# Ranking minibinder mutants against TsaE

The target is the tRNA threonylcarbamoyladenosine biosynthesis protein TsaE from Zoogloea.

Target sequence: MHLLDESATLSIGERLAKALPDRLTIHLIGDLGAGKTTLCRGLLRGLGYLGKVKSPTYTLVEPYKDSRIVVYHFDFYRFTDANEFLEAGLDEYFEGSGIRLVEWPERAQPFLPEADLEIRLQIDSGGGRTLTLLPLSPEGRKCLQNLDSS

Starting binder sequence: SKAAIRAEIVRLREKVERIQKVFRKILKKLLKAHREAGEGEKAKVQAQIDAAVQSLRRKVGPIMARIRALKVRLAQ

The two are predicted to dock like this:
Amino acid sequence: MHLLDESATLSIGERLAKALPDRLTIHLIGDLGAGKTTLCRGLLRGLGYLGKVKSPTYTLVEPYKDSRIVVYHFDFYRFTDANEFLEAGLDEYFEGSGIRLVEWPERAQPFLPEADLEIRLQIDSGGGRTLTLLPLSPEGRKCLQNLDSS
Amino acid sequence: SKAAIRAEIVRLREKVERIQKVFRKILKKLLKAHREAGEGEKAKVQAQIDAAVQSLRRKVGPIMARIRALKVRLAQ
């Protein structure tokens, strides 16, 4: 789907929040400035979080527990060795209920748990974005079906 | 068919997850052993860590590549 501006990216995030189950892993794929963190902000806003949302580039993970569903936001942009994923104990955040939003997932492979839903943001030459949603598990498919019917 | 592609992706991802679970347990034990090893033993434990990571990459790498190819077909 085509997203005209930042407001459209926020709106899709808010719609996605309404479609979430109590447990889901989402991988966010796209270049710097593609809108991955904007999408996360929209999603967290849709779950009732009203504070600032900034990608946790240096801290690796930011938990959001003041929302309807607990959300863990990861950013692996600075990873140079995927072993850091296990060394920092980050695999433990993927156990149990809650939503995992992972930016730069390829930098934590092969240790990173597989996504239920993959979201790709591509910068268009005209300044907009192309959003692609790929369900990769039964849970991801159900989430996408709920999103499409909303 | 796109339904067949989606089903194959699910199957392959479940296979990757099973392999990752086995290696995650092995690697966590090796990382603990590395932290606790004396200076003379750290190199031996590090070699075991490197071998385990290499084995994981060899086992899941081709599967992940197949999944990537199927994702491209699914997006078309």

All structures and binding outcomes here are computed predictions, and none has been measured.

## 1. L56P

Problem: How does L56P, in the binder's second helix, compare with the starting design?

Solution: The mutant is expected to be a much weaker binder. Leu56 rests against the target's Pro110 and Phe111, and with proline no reliable bound arrangement is found. Proline probably both removes this nonpolar contact and distorts the helix, since it cannot donate a backbone hydrogen bond. The starting design is kept.

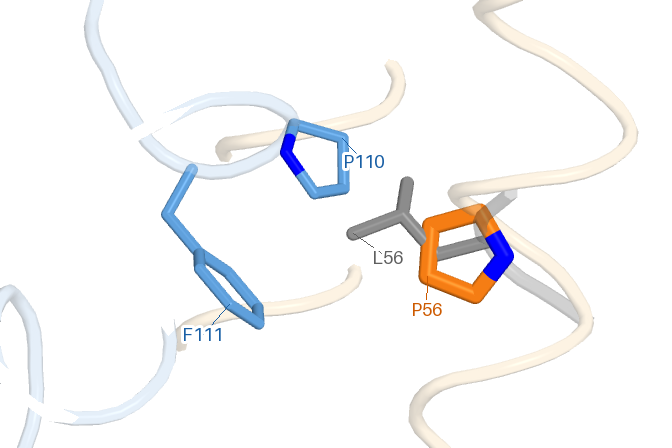
L56P is overlaid on the earlier design's pose, with the old side chain gray, the new one orange and target residues Pro110 and Phe111 blue. Throughout, dashed lines are the polar contacts of just the one model drawn; the text goes by what most predictions agree on, which may be fewer bonds.

## 2. R13E/K28R

Problem: What happens when the first helix of the starting design receives R13E/K28R?

Solution: A far weaker binder is expected, so neither mutation is kept. Arg13 hydrogen bonds to the target backbone at Glu114 and Ala115, while Lys28 forms salt bridges with the target's Asp91 and Glu92. The mutant cannot be placed with confidence. K28R preserves charge, making the charge reversal at 13 the likelier cause, although this pair cannot separate the two.

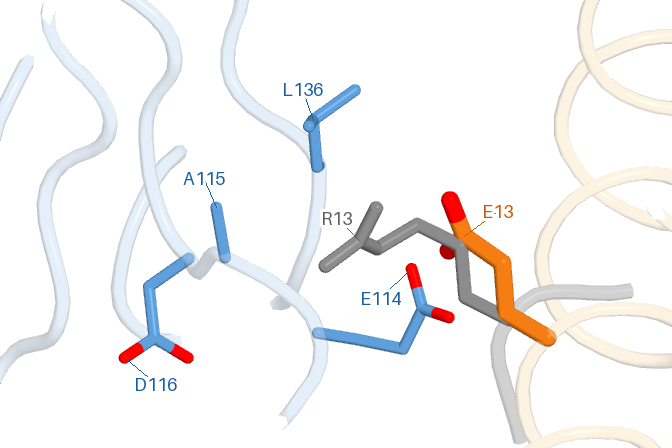
R13E is shown with target residues Glu114, Ala115, Asp116 and Leu136.

## 3. L12N/F23D

Problem: L12N/F23D makes two nonpolar residues of the first helix polar. How does it compare with the starting design?

Solution: This mutant is expected to be a much stronger binder and becomes the best design so far. Neither position touches the target consistently, before or after, so their contacts do not explain the gain. An indirect effect on the helices is possible, but neither mutation can be credited alone. Both are carried forward.

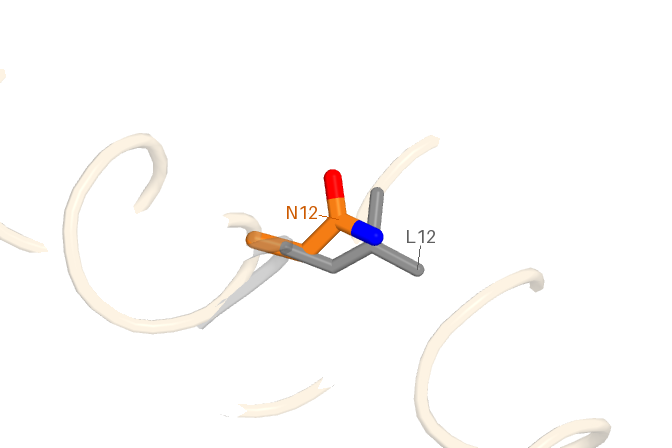
L12N is shown with no target residue near enough to draw.

## 4. R13E

Problem: What does R13E do when added by itself to the L12N/F23D design?

Solution: It is expected to give a much weaker binder, and Arg13 stays. In this background, the arginine hydrogen bonds to the target backbone at Glu114 and Ala115, lies against Leu136 and Ser137, and forms a salt bridge with Asp116. Glutamate yields no dependable complex, probably because it cannot donate those hydrogen bonds and is repelled by this acidic loop.

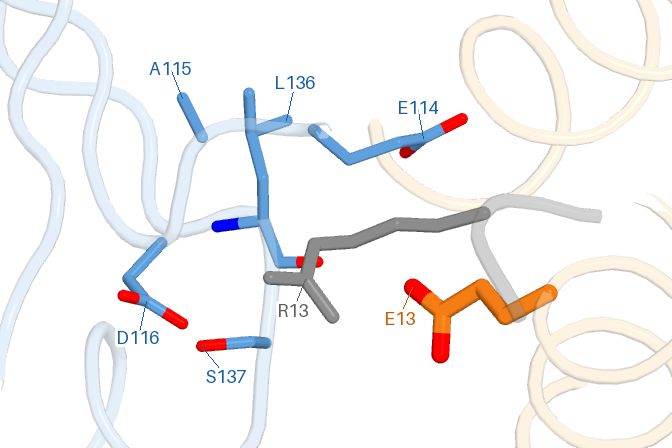
R13E appears beside target residues Glu114, Ala115, Asp116, Leu136 and Ser137.

## 5. R13E/Q20R

Problem: R13E/Q20R removes one arginine and adds another two helical turns away. How does it fare against the best design so far?

Solution: The expectation is a far weaker binder, and the pair is dropped. Gln20 normally hydrogen bonds to the target backbone at Pro110 and Leu112, but the mutant's placement is uncertain. The new arginine does not rescue R13E, and its own effect cannot be read here.

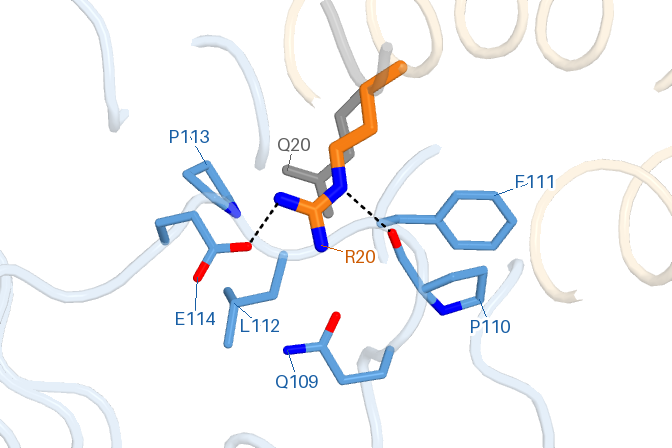
Q20R is shown with the target stretch from Gln109 to Glu114.

## 6. M64L

Problem: What follows from M64L, an exchange of nonpolar side chains in the second helix?

Solution: The mutant is expected to be a weaker binder than the best design so far, which keeps Met64. Methionine sits against the target's Pro110, whereas leucine only grazes Gln109 and Glu114. A new contact between the binder's Glu17 and the target's Glu114 does not compensate. The longer, flexible methionine may fit the proline ring better.

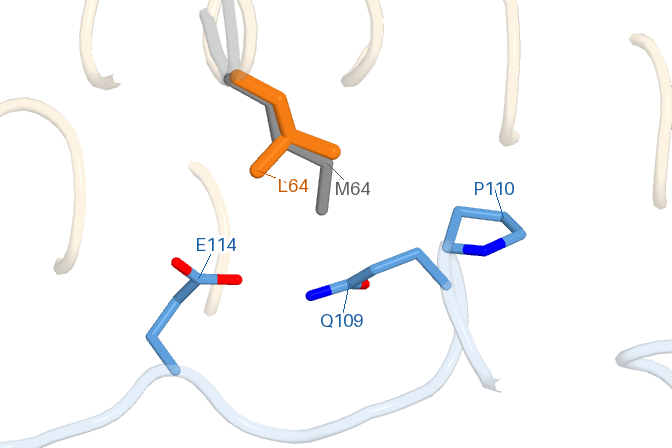
M64L is drawn with target residues Gln109, Pro110 and Glu114.

## 7. R13E/K71R

Problem: R13E/K71R changes one residue in each helix. Where does it rank against the best design so far?

Solution: It is expected to be a much weaker binder and is set aside. Lys71 forms a salt bridge with the target's Glu118 and lies along Leu134 and Leu136. No trustworthy complex emerges for the mutant. Arginine could retain the charge pairing, and R13E alone suffices for a large loss, so little can be concluded about K71R.

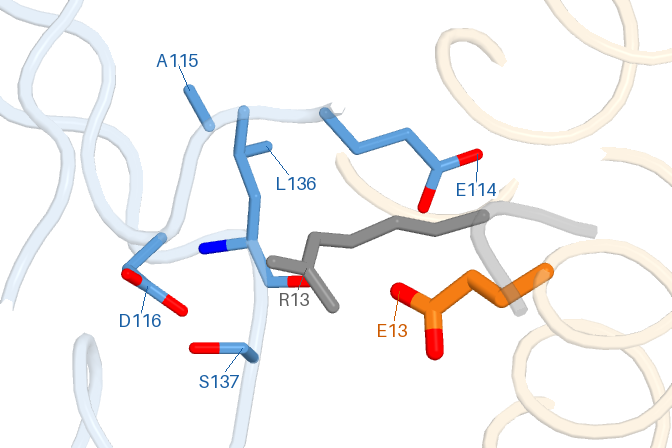
R13E is shown among target residues Glu114, Ala115, Asp116, Leu136 and Ser137.

## 8. L27H/L31P

Problem: What is the effect of L27H/L31P, which replaces two leucines a turn apart in the first helix?

Solution: A much weaker binder is expected, and both leucines remain. Together they cover the target's Leu86, with Leu27 also meeting its Phe111 and Leu31 its Glu87. The mutant has no well-defined bound position. Histidine brings polarity to a nonpolar patch and proline may disrupt the helix, so either could be responsible.

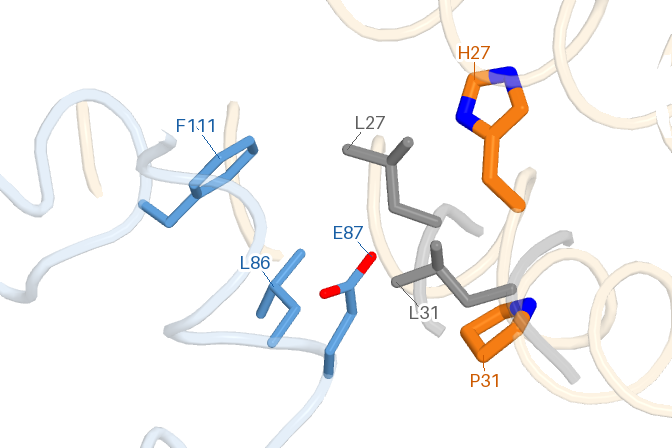
L27H/L31P is overlaid on the earlier design's pose, with target residues Leu86, Glu87 and Phe111.

## 9. R24K/L27Y

Problem: How does the best design so far respond to R24K/L27Y in the first helix?

Solution: The mutant is expected to be a far weaker binder and is not retained. Arg24 touches the target's Leu86 and hydrogen bonds to its Phe111 backbone, while Lys24 instead forms salt bridges with the target's Asp91 and Glu95. Tyr27 keeps the Leu86 contact but loses Phe111. The binder's Val10, Lys28 and Leu31 also lose packing contacts, though Val53 and Val60 gain some. The new salt bridges seem a poor trade for the hold on Phe111, but neither mutation is isolated.

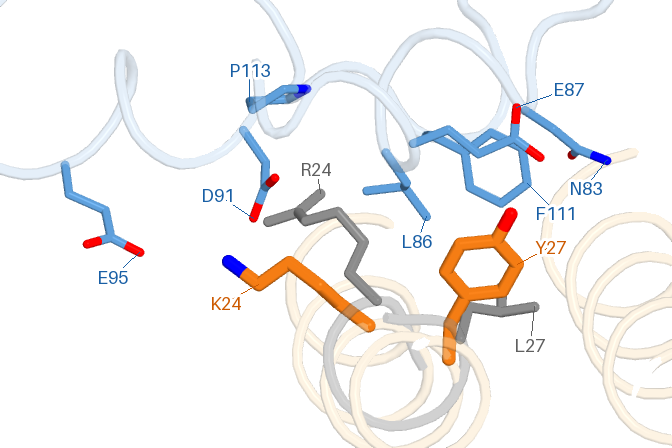
R24K/L27Y is shown with target residues including Leu86, Asp91, Glu95 and Phe111.

## 10. R24W

Problem: R24W puts a large aromatic side chain in the first helix. What is the result?

Solution: A much weaker binder is expected, so Arg24 stays. Tryptophan keeps the target's Leu86 contact and Phe111 backbone hydrogen bond, and adds packing against Asp91, Phe111 and Pro113. However, the binder's Lys28 no longer rests on Asp91. The contacts do not readily explain so large a loss, though removing a positive charge near an acidic surface may contribute.

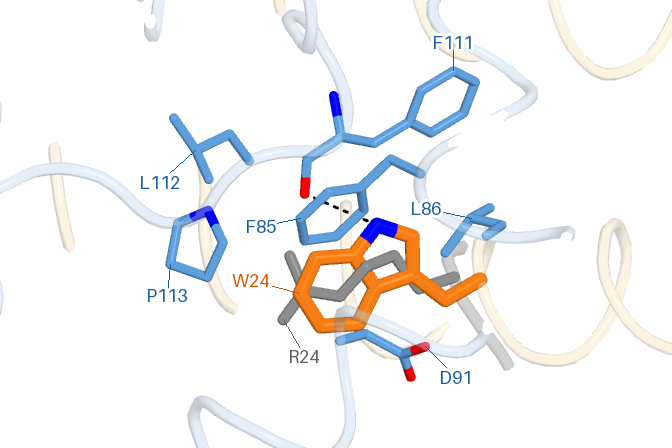
R24W appears with target residues including Leu86, Asp91, Phe111 and Pro113.

## 11. V10R/M64K

Problem: V10R/M64K adds a positive charge to each helix. How does it compare with the best design so far?

Solution: It is expected to be a weaker binder, and neither mutation is kept. Val10 touches the target's Ser137 and Pro138, but Arg10 retains only Pro138. Lys64 trades the target's Pro110 for a hydrogen bond to Gln109 and a salt bridge with Glu114. The binder's Glu17 and Lys28 gain contacts, while Ile9 loses the target's Leu136. As with M64L, leaving Pro110 may matter, although V10R could share the blame.

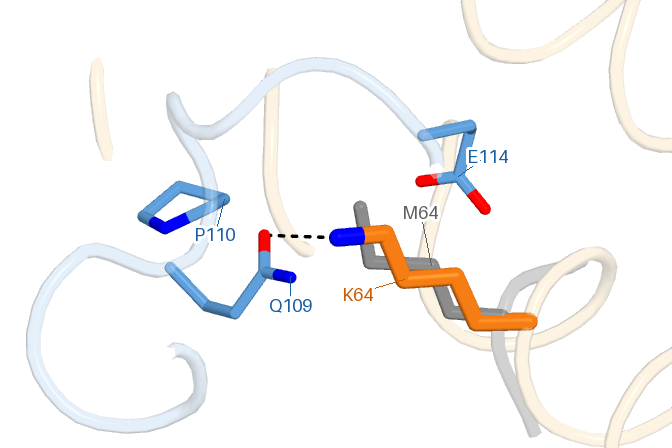
M64K is drawn beside target residues Gln109, Pro110 and Glu114.

## 12. R13Y/L56D

Problem: What does R13Y/L56D do, with an aromatic residue in the first helix and an acidic one in the second?

Solution: The pair is expected to make a far weaker binder and is discarded. No convincing complex is obtained. Tyrosine cannot reproduce Arg13's salt bridge with the target's Asp116, and aspartate puts a charge where Leu56 covers the target's Pro110 and Phe111. Either change could account for the result.

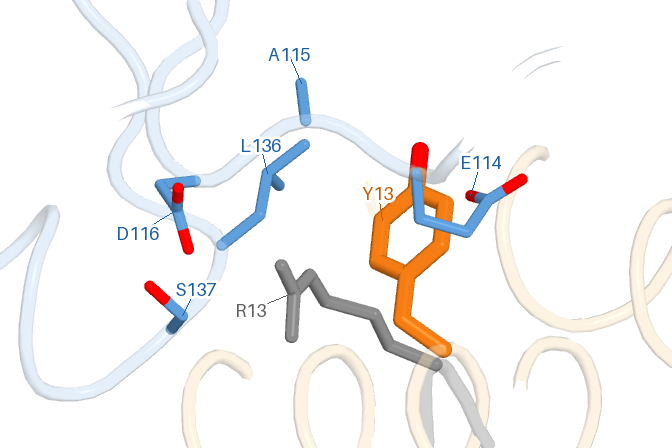
R13Y is overlaid on the earlier design's pose, with target residues Glu114, Ala115, Asp116, Leu136 and Ser137.

## 13. L27K/K71L

Problem: L27K/K71L swaps a leucine and a lysine between the helices, preserving net charge. How does it fare?

Solution: A much weaker binder is expected, leaving the best design so far unchanged. The mutant's position on the target is unresolved. Lys27 would bring charge to the target's nonpolar Leu86 and Phe111, while Leu71 cannot form the salt bridge with its Glu118. Where a charge sits appears to matter, though the two effects are not separated.

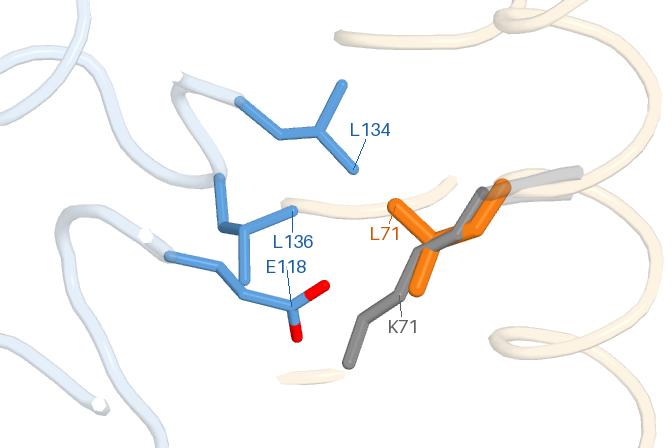
K71L is overlaid on the earlier design's pose, with target residues Glu118, Leu134 and Leu136.

## 14. V53F/R57K

Problem: What comes of V53F/R57K, on neighboring turns of the second helix?

Solution: This mutant is expected to be a much weaker binder and is dropped. Phe53 keeps valine's contact with the target's Phe111 and also reaches Asn83. Lys57 only brushes the target's Pro110, against which Arg57 rests, and the binder's Ile9 loses the target's Leu136. That distant loss suggests a shift in how the binder sits, which either mutation might cause.

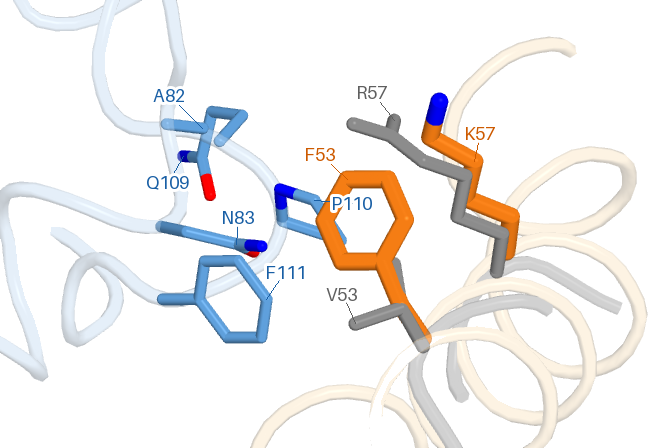
V53F/R57K is shown with target residues Ala82, Asn83, Gln109, Pro110 and Phe111.

## 15. L74E

Problem: How does L74E, near the end of the second helix, affect the best design so far?

Solution: The expected result is a weaker binder, so Leu74 is kept. Both side chains touch the target's Leu134, so no lost contact explains the difference. A charged glutamate is plausibly a poorer partner for that nonpolar residue.

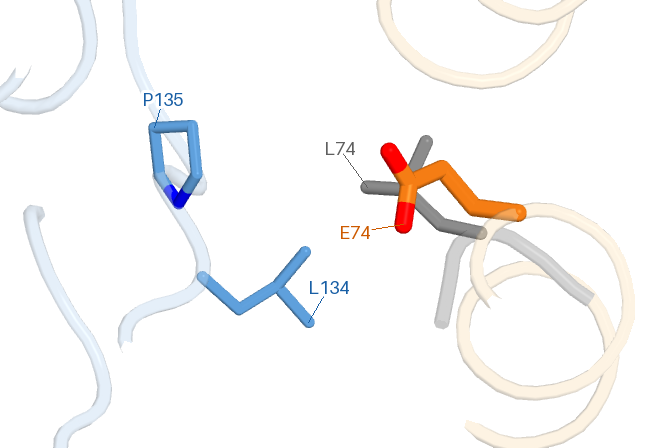
L74E appears next to target residues Leu134 and Pro135.

## 16. L27E

Problem: What is the effect of L27E alone, in the first helix?

Solution: The mutant is expected to be a far weaker binder, and Leu27 stays. Leucine lies against the target's Leu86 and Phe111, whereas glutamate gives no reliable binding arrangement. Burying a charge there is probably costly. The mutants carrying histidine, tyrosine or lysine also fit a preference for leucine, but only this one isolates the position.

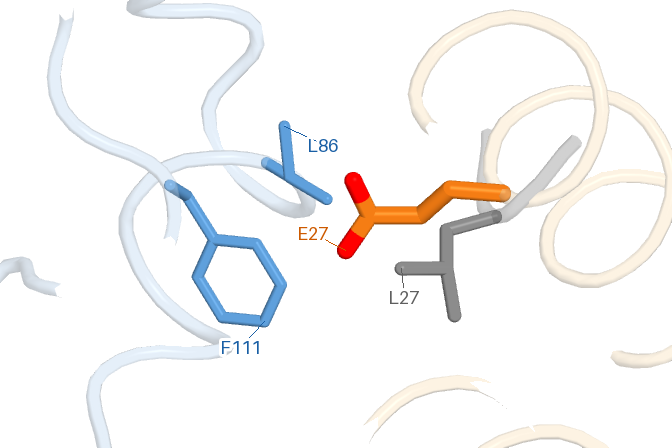
L27E is overlaid on the earlier design's pose, with target residues Leu86 and Phe111.

## 17. R6F

Problem: R6F places an aromatic ring near the start of the first helix. How does it compare with the best design so far?

Solution: It is expected to be a stronger binder, and the mutation is kept. Arg6 touches the target's Arg141, bringing two positive charges together. Phe6 still meets Arg141 and also settles against the target's Pro135, Leu136 and Ser137, while the binder's Glu17 gains contact with Glu114 on the target. Relief of repulsion and broader packing probably both help.

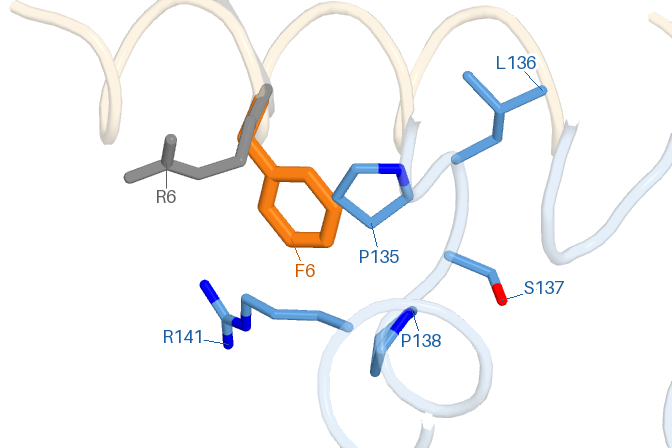
R6F is shown with target residues Pro135, Leu136, Ser137, Pro138 and Arg141.

## The overall best design

The best design carries R6F/L12N/F23D. It is expected to be a much stronger binder than the starting design, and its interface is predicted with confidence.

Final sequence: SKAAIFAEIVRNREKVERIQKVDRKILKKLLKAHREAGEGEKAKVQAQIDAAVQSLRRKVGPIMARIRALKVRLAQ

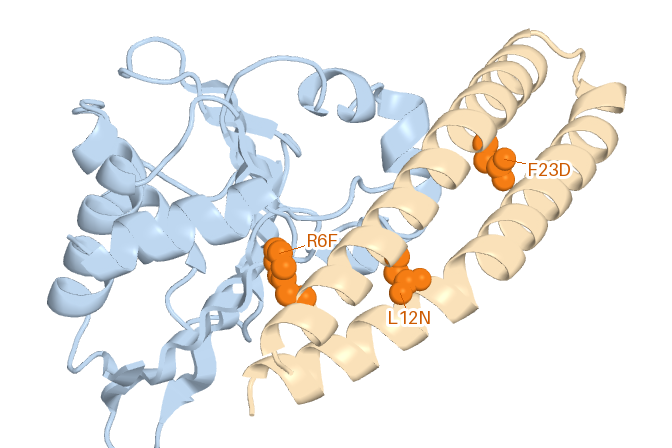
The whole final complex shows the target in pale blue, the binder in pale orange and the side chains changed by R6F/L12N/F23D as orange spheres.

## What TsaE wants from a binder

The predictions favor hydrogen bond donors along the target loop from Pro110 to Asp116. The binder's Arg13 and Arg24 are supported by single mutants, and its Gln20 by modelled contacts. They also favor nonpolar cover for the target's Leu86, Pro110 and Phe111, most clearly from the binder's Leu27, joined by Leu31, Val53 and Leu56.

Around this center, the binder's Lys28 and Lys71 pair with acidic target residues, though neither is tested alone, and phenylalanine at 6 suits the surface beside the target's Arg141. Binder residues Met64 and Leu74 outrank their tested replacements, although neither makes a steady contact in the final complex. Its Asn12 and Asp23 are favored as a pair, for unclear reasons.

The predictions argue against proline within the helices, acidic residues at binder positions 13, 27 and 74, tryptophan at 24, and like charges facing each other. Extra contacts or salt bridges alone do not ensure stronger predicted binding.